# Designing a minibinder against Parabasalia centromere protein X

Target, centromere protein X from Parabasalia: MAEEAKFRTATIKAIIESALADQNDDQKLRIPPTTVELIAEYLRCVVVEATERAADVAGDEKVIDESHLEKILPQLLLDIA

Starting binder: MLSREELSRRLSAAPRSSGSGSPAAEAVRIMRALMEAYFTGRDDDPEVIRFLAEFLKMQIENNPRLRRLIES

Backbone model:
Amino acid sequence: MAEEAKFRTATIKAIIESALADQNDDQKLRIPPTTVELIAEYLRCVVVEATERAADVAGDEKVIDESHLEKILPQLLLDIA
Amino acid sequence: MLSREELSRRLSAAPRSSGSGSPAAEAVRIMRALMEAYFTGRDDDPEVIRFLAEFLKMQIENNPRLRRLIES
């Protein structure tokens, strides 16, 4: 059985801190470790869903490219919002 | 269901598009980069980290559920 891939929590934490610092330069940000893990899982789910929807559009094509993403991404982004 | 290796192959085989374009084209490019990074395990590449940061920033600005999750 293939093991589940996921983004590293340290990487996700650093990104969240950077993105929120851009929005709240004068605030000290505290991001609970459980929140970082939830966001990493959220990103994994989004990436997996995007990949599955793109693969469905591509069918048996040997390449999944940006044209496939163009077809599925607008609805995907609405669904996760 | 496609294996991780097969998805990595199909994503890596795609030609890159130019970087300029509409916000929708940029979102597509960001998502493709995230997909490739996820399935190839390159989440420590500075370029991938930049794409992840741009995606999360966009989501924080435009996704109330995600913003509430971060602020809770």

All structures and outcomes described here were computed, and none was measured experimentally.

## Helices 1 and 2

The first design put lysine in place of the binder's Arg10 and alanine in place of Val28. Arg10, in helix 1, hydrogen-bonded to the target's Glu61 backbone, while Val28, in helix 2, lay against target Glu66, Leu69, Glu70 and Leu73. The pair was predicted to be neutral and was not kept. Lys10 added a bond to the target's Gly59 backbone, perhaps offsetting the loss at Ala28, which reached only Glu66.

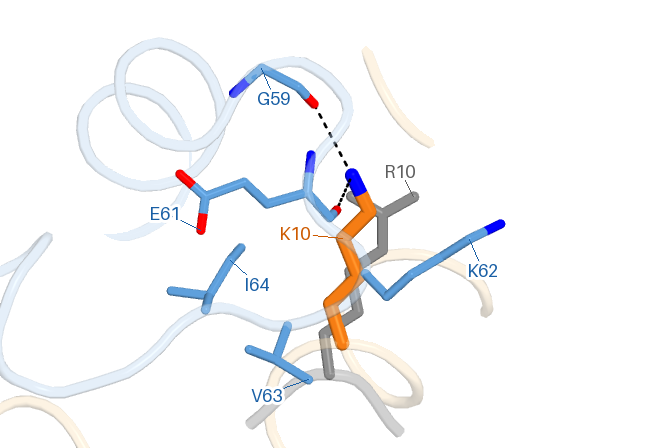
Lysine (orange) in place of Arg10 (gray), with target residues Gly59 and Glu61 to Ile64 in blue. These views use one predicted model apiece and draw its polar contacts as dashes; the text goes by what most predictions agree on, which may be fewer bonds.

Next came isoleucine in place of Leu2, which grazed target Ala55, and leucine in place of Met31, which touched target Ala50 and Leu73. The predicted effect was neutral, so the starting binder remained the baseline. Leu31 exchanged target Leu73 for Leu69, apparently an even hydrophobic trade.

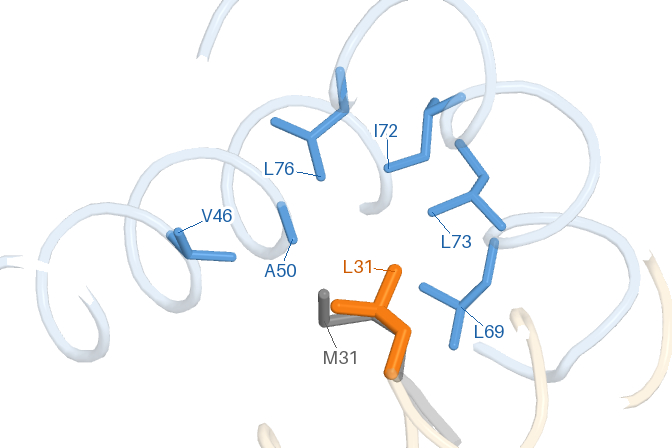
Leucine in place of Met31, near target Ala50, Leu69 and Leu73.

Methionine went in place of both Leu11, which rested on target Ile64, and Leu34, which brushed target Phe7 and Val47. These changes were predicted to be harmless but were not adopted. Met11 still met Ile64 and Met34 settled on Val47, suggesting that either nonpolar side chain could serve.

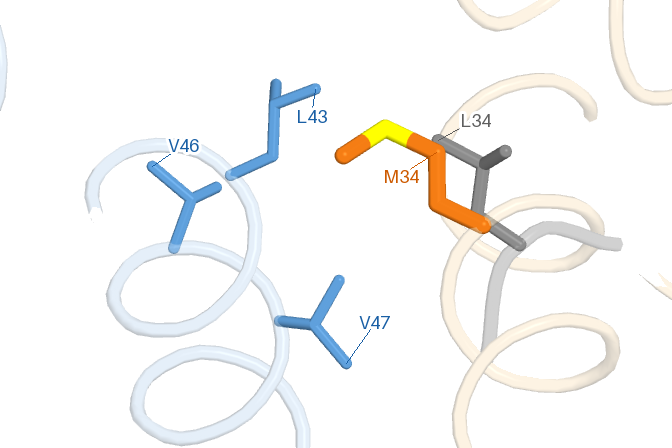
Methionine in place of Leu34, near target Leu43, Val46 and Val47.

## Helix 3 and the binder's loops

One design had glycine in place of both Ala37, which had no stable target contact, and Leu52, which extended from helix 3 to target Phe7 and Ile15. It was predicted to be beneficial and became the baseline. Gly52 hardly reached Ile15, but the binder's Asp43 gained hydrogen bonds to target Thr11. Removing bulk may have let the Asp43 loop sit closer, although neither glycine was tested alone.

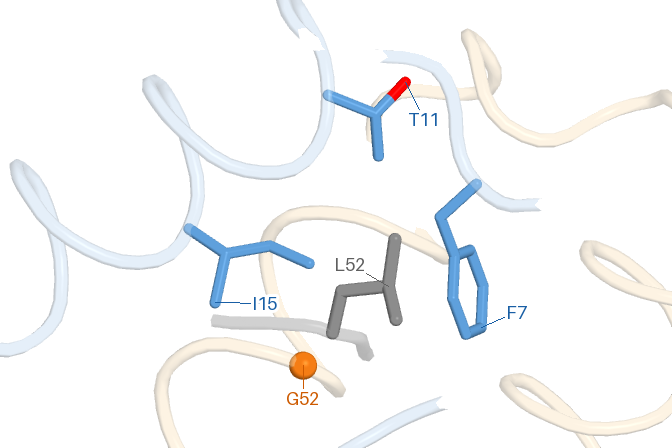
Glycine in place of Leu52, with target Phe7, Thr11 and Ile15.

Histidine in place of Met35 was combined with leucine in place of Asp43. Met35 touched target Thr51 and Leu69, and Asp43 formed a salt bridge with target Arg8 besides its Thr11 bonds. The combination was predicted to be strongly deleterious and was dropped. The binder could not be placed reliably, leaving its contacts unknown. Leucine cannot make aspartate's polar bonds, and histidine may have suited methionine's site poorly.

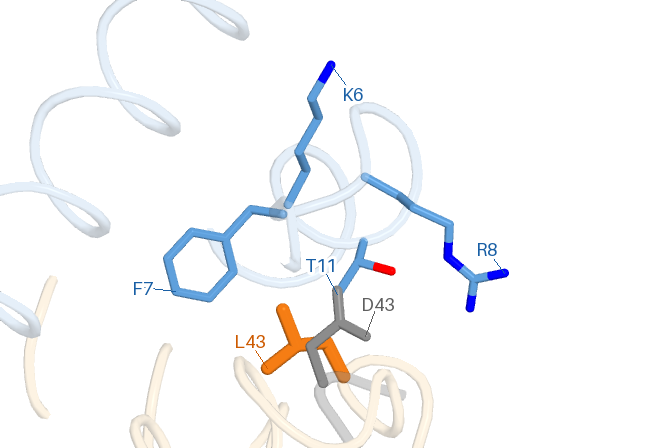
Leucine in place of Asp43, with target Lys6, Phe7, Arg8 and Thr11.

Isoleucine was tried in place of the binder's Ala14, which touched target Asp65, with glutamate in place of Asp44, which then only grazed target Thr11. The design was predicted to be neutral, and the baseline stood. Ile14 reached target Ile64 and Glu44 paired with target Arg8, but the binder's Arg10 and Leu11 lost interactions with Ile64, possibly cancelling the gains.

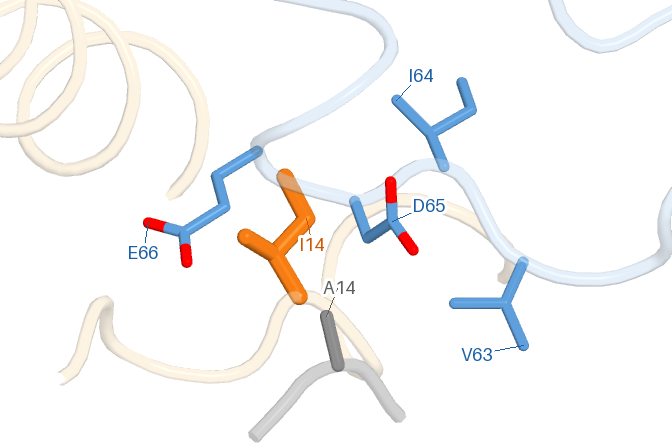
Isoleucine in place of Ala14, beside target residues Val63 to Glu66.

Phenylalanine in place of the same Ala14 came with methionine in place of Phe39, which lay on target Ala5 and Thr51. Predicted to be harmful, the pair was discarded. Phe14 spread over target Ile64, Asp65, Glu66 and Leu69, but Met39 scarcely met the old ring's partners, and binder Arg10 lost packing. Extra bulk at position 14 may have displaced helix 1.

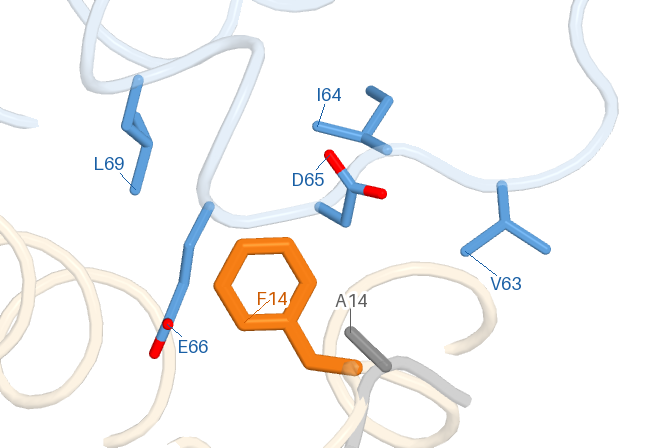
Phenylalanine in place of Ala14, with target Val63 to Glu66 and Leu69.

## Helices 2 and 4

Leucine went in place of Ala27, which skimmed target Leu73, and methionine in place of Leu66, which leaned from helix 4 onto target Tyr42. The changes were predicted to be helpful, and both entered the baseline. Leu27 reached target Leu77, Met66 stayed on Tyr42, and the binder's Gly41 backbone bonded to target Arg8. Added hydrophobic packing was a plausible cause, though the two changes were not separated.

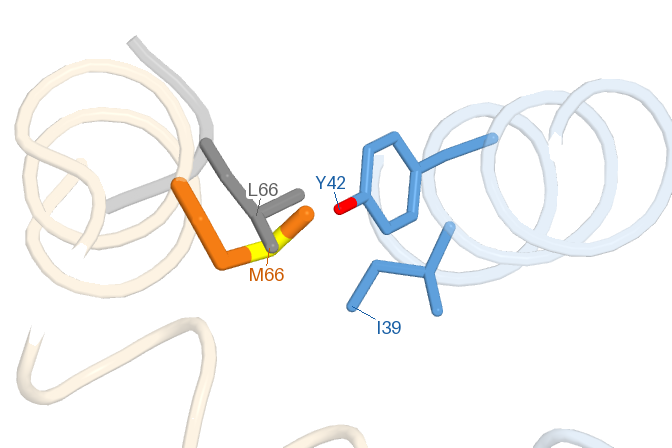
Methionine in place of Leu66, with target Ile39 and Tyr42.

Alanine in place of Val28 returned, now with valine in place of Phe39. Val28 still covered the target patch around Leu69 and Leu73, and Phe39 still met target Ala5 and Thr51. This design was predicted to be deleterious and was set aside. Ala28 retained only target Glu66 and Val39 had no lasting contact, so both were probably too short.

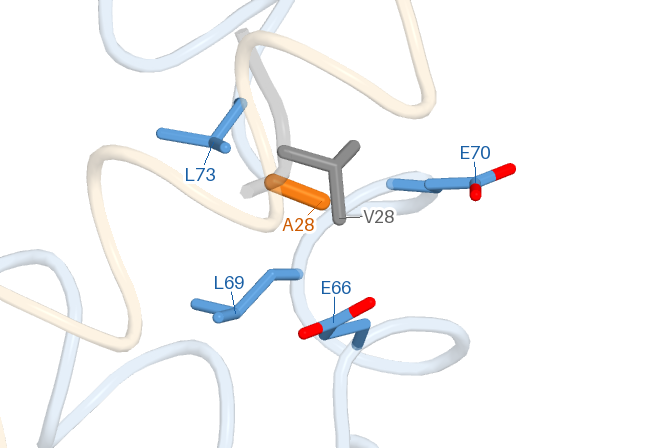
Alanine in place of Val28, facing target Glu66, Leu69, Glu70 and Leu73.

## Helix 1 and the loop facing target Arg8

Leucine in place of Ala13 accompanied aspartate in place of Gly41. Ala13 lightly touched target Lys62 and Val63, and Gly41 made its backbone bond to target Arg8. The result was predicted to be harmful and was not kept. Leu13 found no stable partner, and Asp41 lost the Arg8 bond despite its complementary charge. The loop may need glycine's backbone freedom.

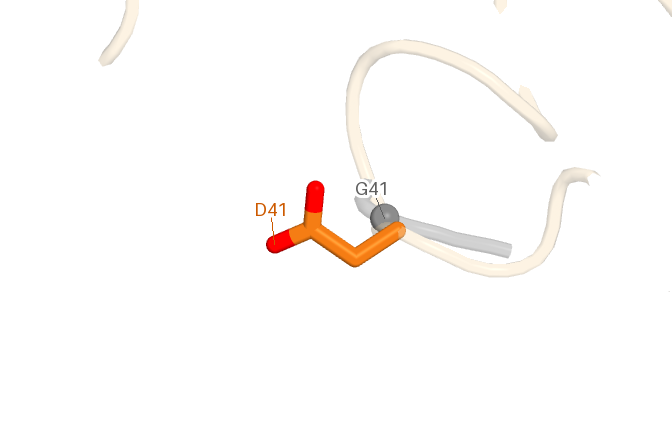
Aspartate in place of Gly41, with no target residue near enough to be drawn.

Another design placed leucine in place of Asp44, now salt-bridged to target Arg8, and asparagine in place of Gly52, which just reached target Ile15. It was predicted to be very harmful and was rejected. The salt bridge vanished, Asn52 pressed on Ile15, and binder Asp43 lost its bond to the Arg8 backbone. Lost charge and added bulk could each have unsettled the loop.

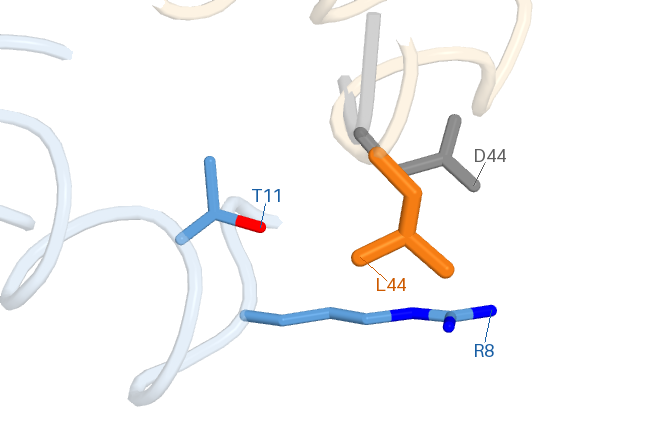
Leucine in place of Asp44, with target Arg8 and Thr11.

Isoleucine in place of Arg10, which ran along the target loop from Glu61 to Ile64, was paired with alanine in place of Gly41, the partner of target Arg8. The changes were predicted to be deleterious, leaving the baseline as it was. Ile10 lost the hydrogen bonds that arginine and lysine had both made, suggesting a need for a long hydrogen-bond donor. Ala41, like Asp41, lost the Arg8 bond.

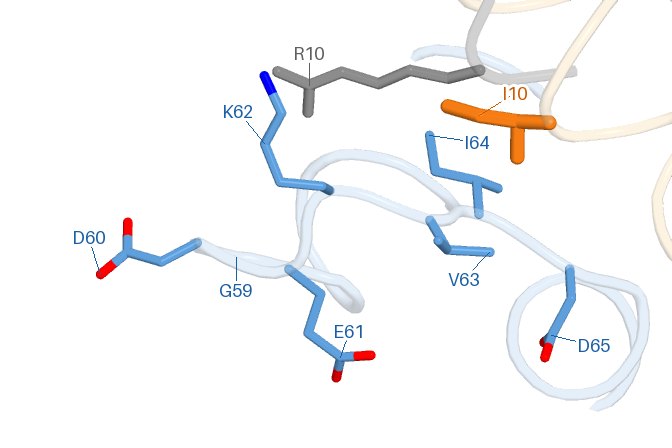
Isoleucine in place of Arg10, alongside target residues Gly59 to Asp65.

## Helices 2 and 3

Tyrosine went in place of Arg29, which grazed target Glu66, and methionine in place of Ala53, which sat against target Ser18 and Ala19. This pair was predicted to be harmful and was dropped. Tyr29 made no steady contact and Met53 kept alanine's partners. Binder Phe39 left target Ala5, but the contacts gave no clear explanation.

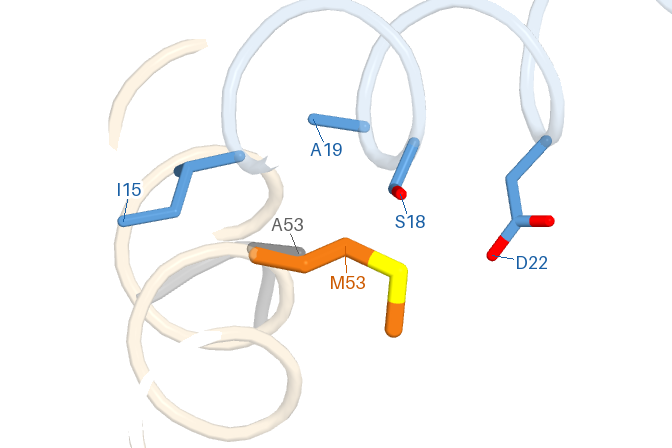
Methionine in place of Ala53, near target Ile15, Ser18, Ala19 and Asp22.

Tryptophan in place of Tyr38 came with leucine in place of Gly52, beside target Ile15. Tyr38 bonded to the target's Ala5 backbone and nestled among target Lys6, Phe7, Arg44, Val47 and Val48. The design was predicted to be strongly deleterious and was discarded. Trp38 kept the bond but lost Val48. Leu52 regained target Phe7 and Ile15, while binder Leu34, Met35 and Phe39 lost contacts, as though the larger residues had pushed helix 2 away.

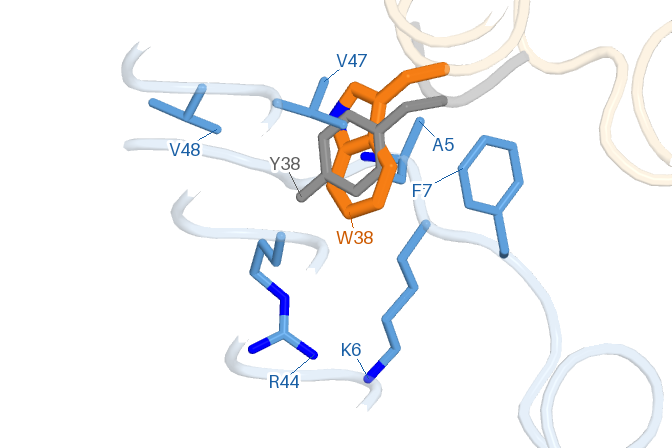
Tryptophan in place of Tyr38, among target Ala5, Lys6, Phe7, Arg44, Val47 and Val48.

Leucine in place of Gly52 was then paired with valine in place of Arg32; the old residues only brushed target Ile15 and Leu69, respectively. The predicted effect was harmful, and neither change was kept. Val32 packed against Leu69 and Leu52 against target Phe7 and Ile15, yet binder Leu34 and Phe39 again lost contacts. The repetition suggested that filling position 52 cost helix 2 some of its fit.

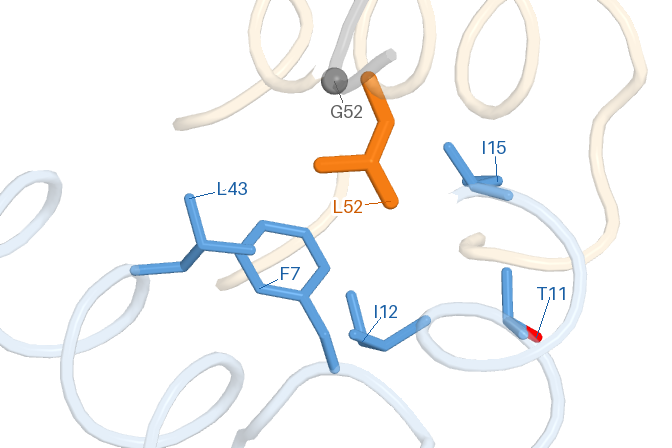
Leucine in place of Gly52, with target Phe7, Thr11, Ile12, Ile15 and Leu43.

## The edges of the interface

Alanine was put in place of Glu5, which had no steady target partner, and isoleucine in place of the binder's Leu69, which touched target Leu38. The design was predicted to be beneficial and became the baseline. Ile69 met target Ile39 as well as Leu38, and binder Asn63 recovered a hydrogen bond to target Tyr42. Isoleucine's branching may have seated helix 4 better, though the new alanine could have contributed indirectly.

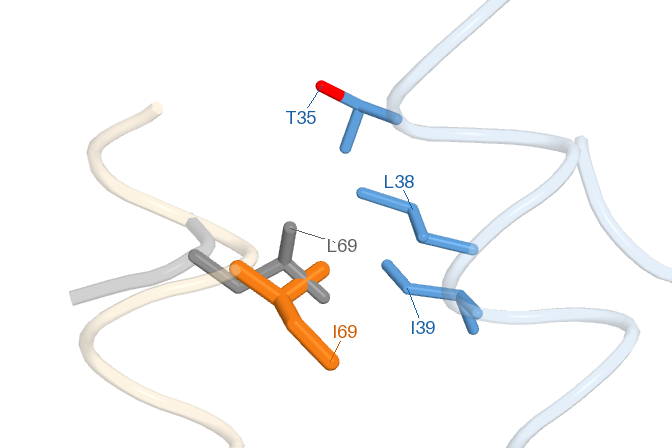
Isoleucine in place of the binder's Leu69, with target Thr35, Leu38 and Ile39.

Serine in place of Ala25, which lacked a stable contact, was combined with alanine in place of Val28, which spanned target Glu66, Leu69, Glu70 and Leu73. The pair was predicted to be deleterious and was not adopted. Ser25 hydrogen-bonded to Glu70, but Ala28 again held only Glu66. The new bond apparently did not repay the lost packing.

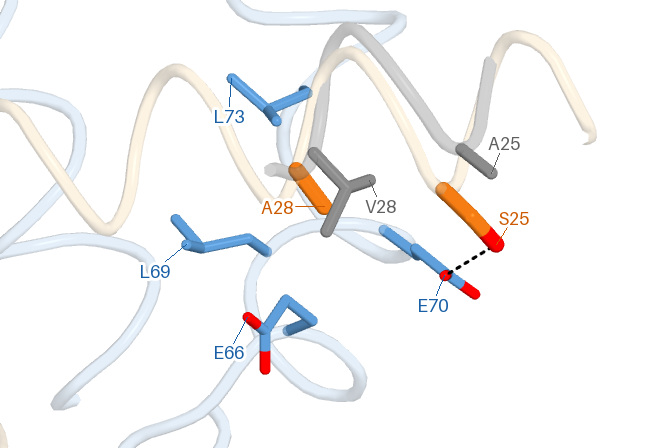
Alanine in place of Val28 and serine in place of Ala25, with target Glu66, Leu69, Glu70 and Leu73.

## The whole interface

The best design carried alanine in place of Glu5, leucine in place of Ala27, glycine in place of Ala37 and Leu52, methionine in place of Leu66 and isoleucine in place of Leu69. Together these changes were predicted to be highly beneficial relative to the start, with a confidently modelled interface.

Best design: MLSRAELSRRLSAAPRSSGSGSPAAELVRIMRALMEGYFTGRDDDPEVIRFGAEFLKMQIENNPRMRRIIES

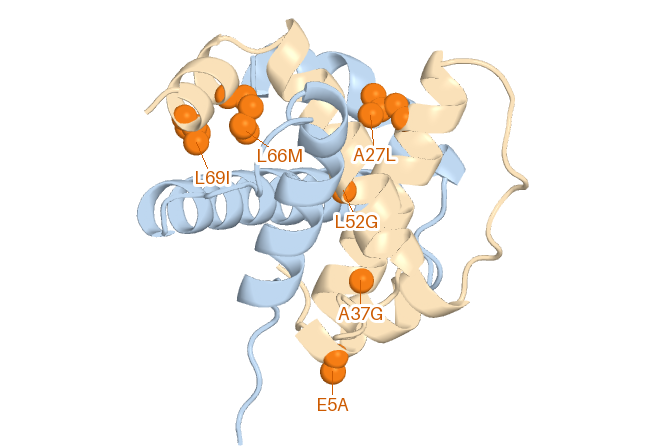
The whole complex, with the target pale blue, the binder pale orange and side chains that differ from the start as orange spheres.

Because changes came in pairs, the preferences at single positions were inferences. The predictions favored a hydrophobic face on binder helix 2, built from Leu27, Val28, Met35, Tyr38 and Phe39, with leucine or methionine at positions 31 and 34. In helix 4, they favored nonpolar Met66 and Ile69 against target Leu38, Ile39 and Tyr42.

For polar contacts, they favored arginine or lysine at binder position 10, reaching the target backbone at Glu61, and a loop with Gly41, Asp43 and an acidic residue at 44, facing target Arg8 and Thr11. Glycine was preferred at binder position 52, even though larger residues touched more of the target there. The predictions argued against enlarging the binder's Tyr38, Gly41 or Gly52, trimming Val28, removing the ring of Phe39, or trading the loop's acidic side chains for hydrophobic ones.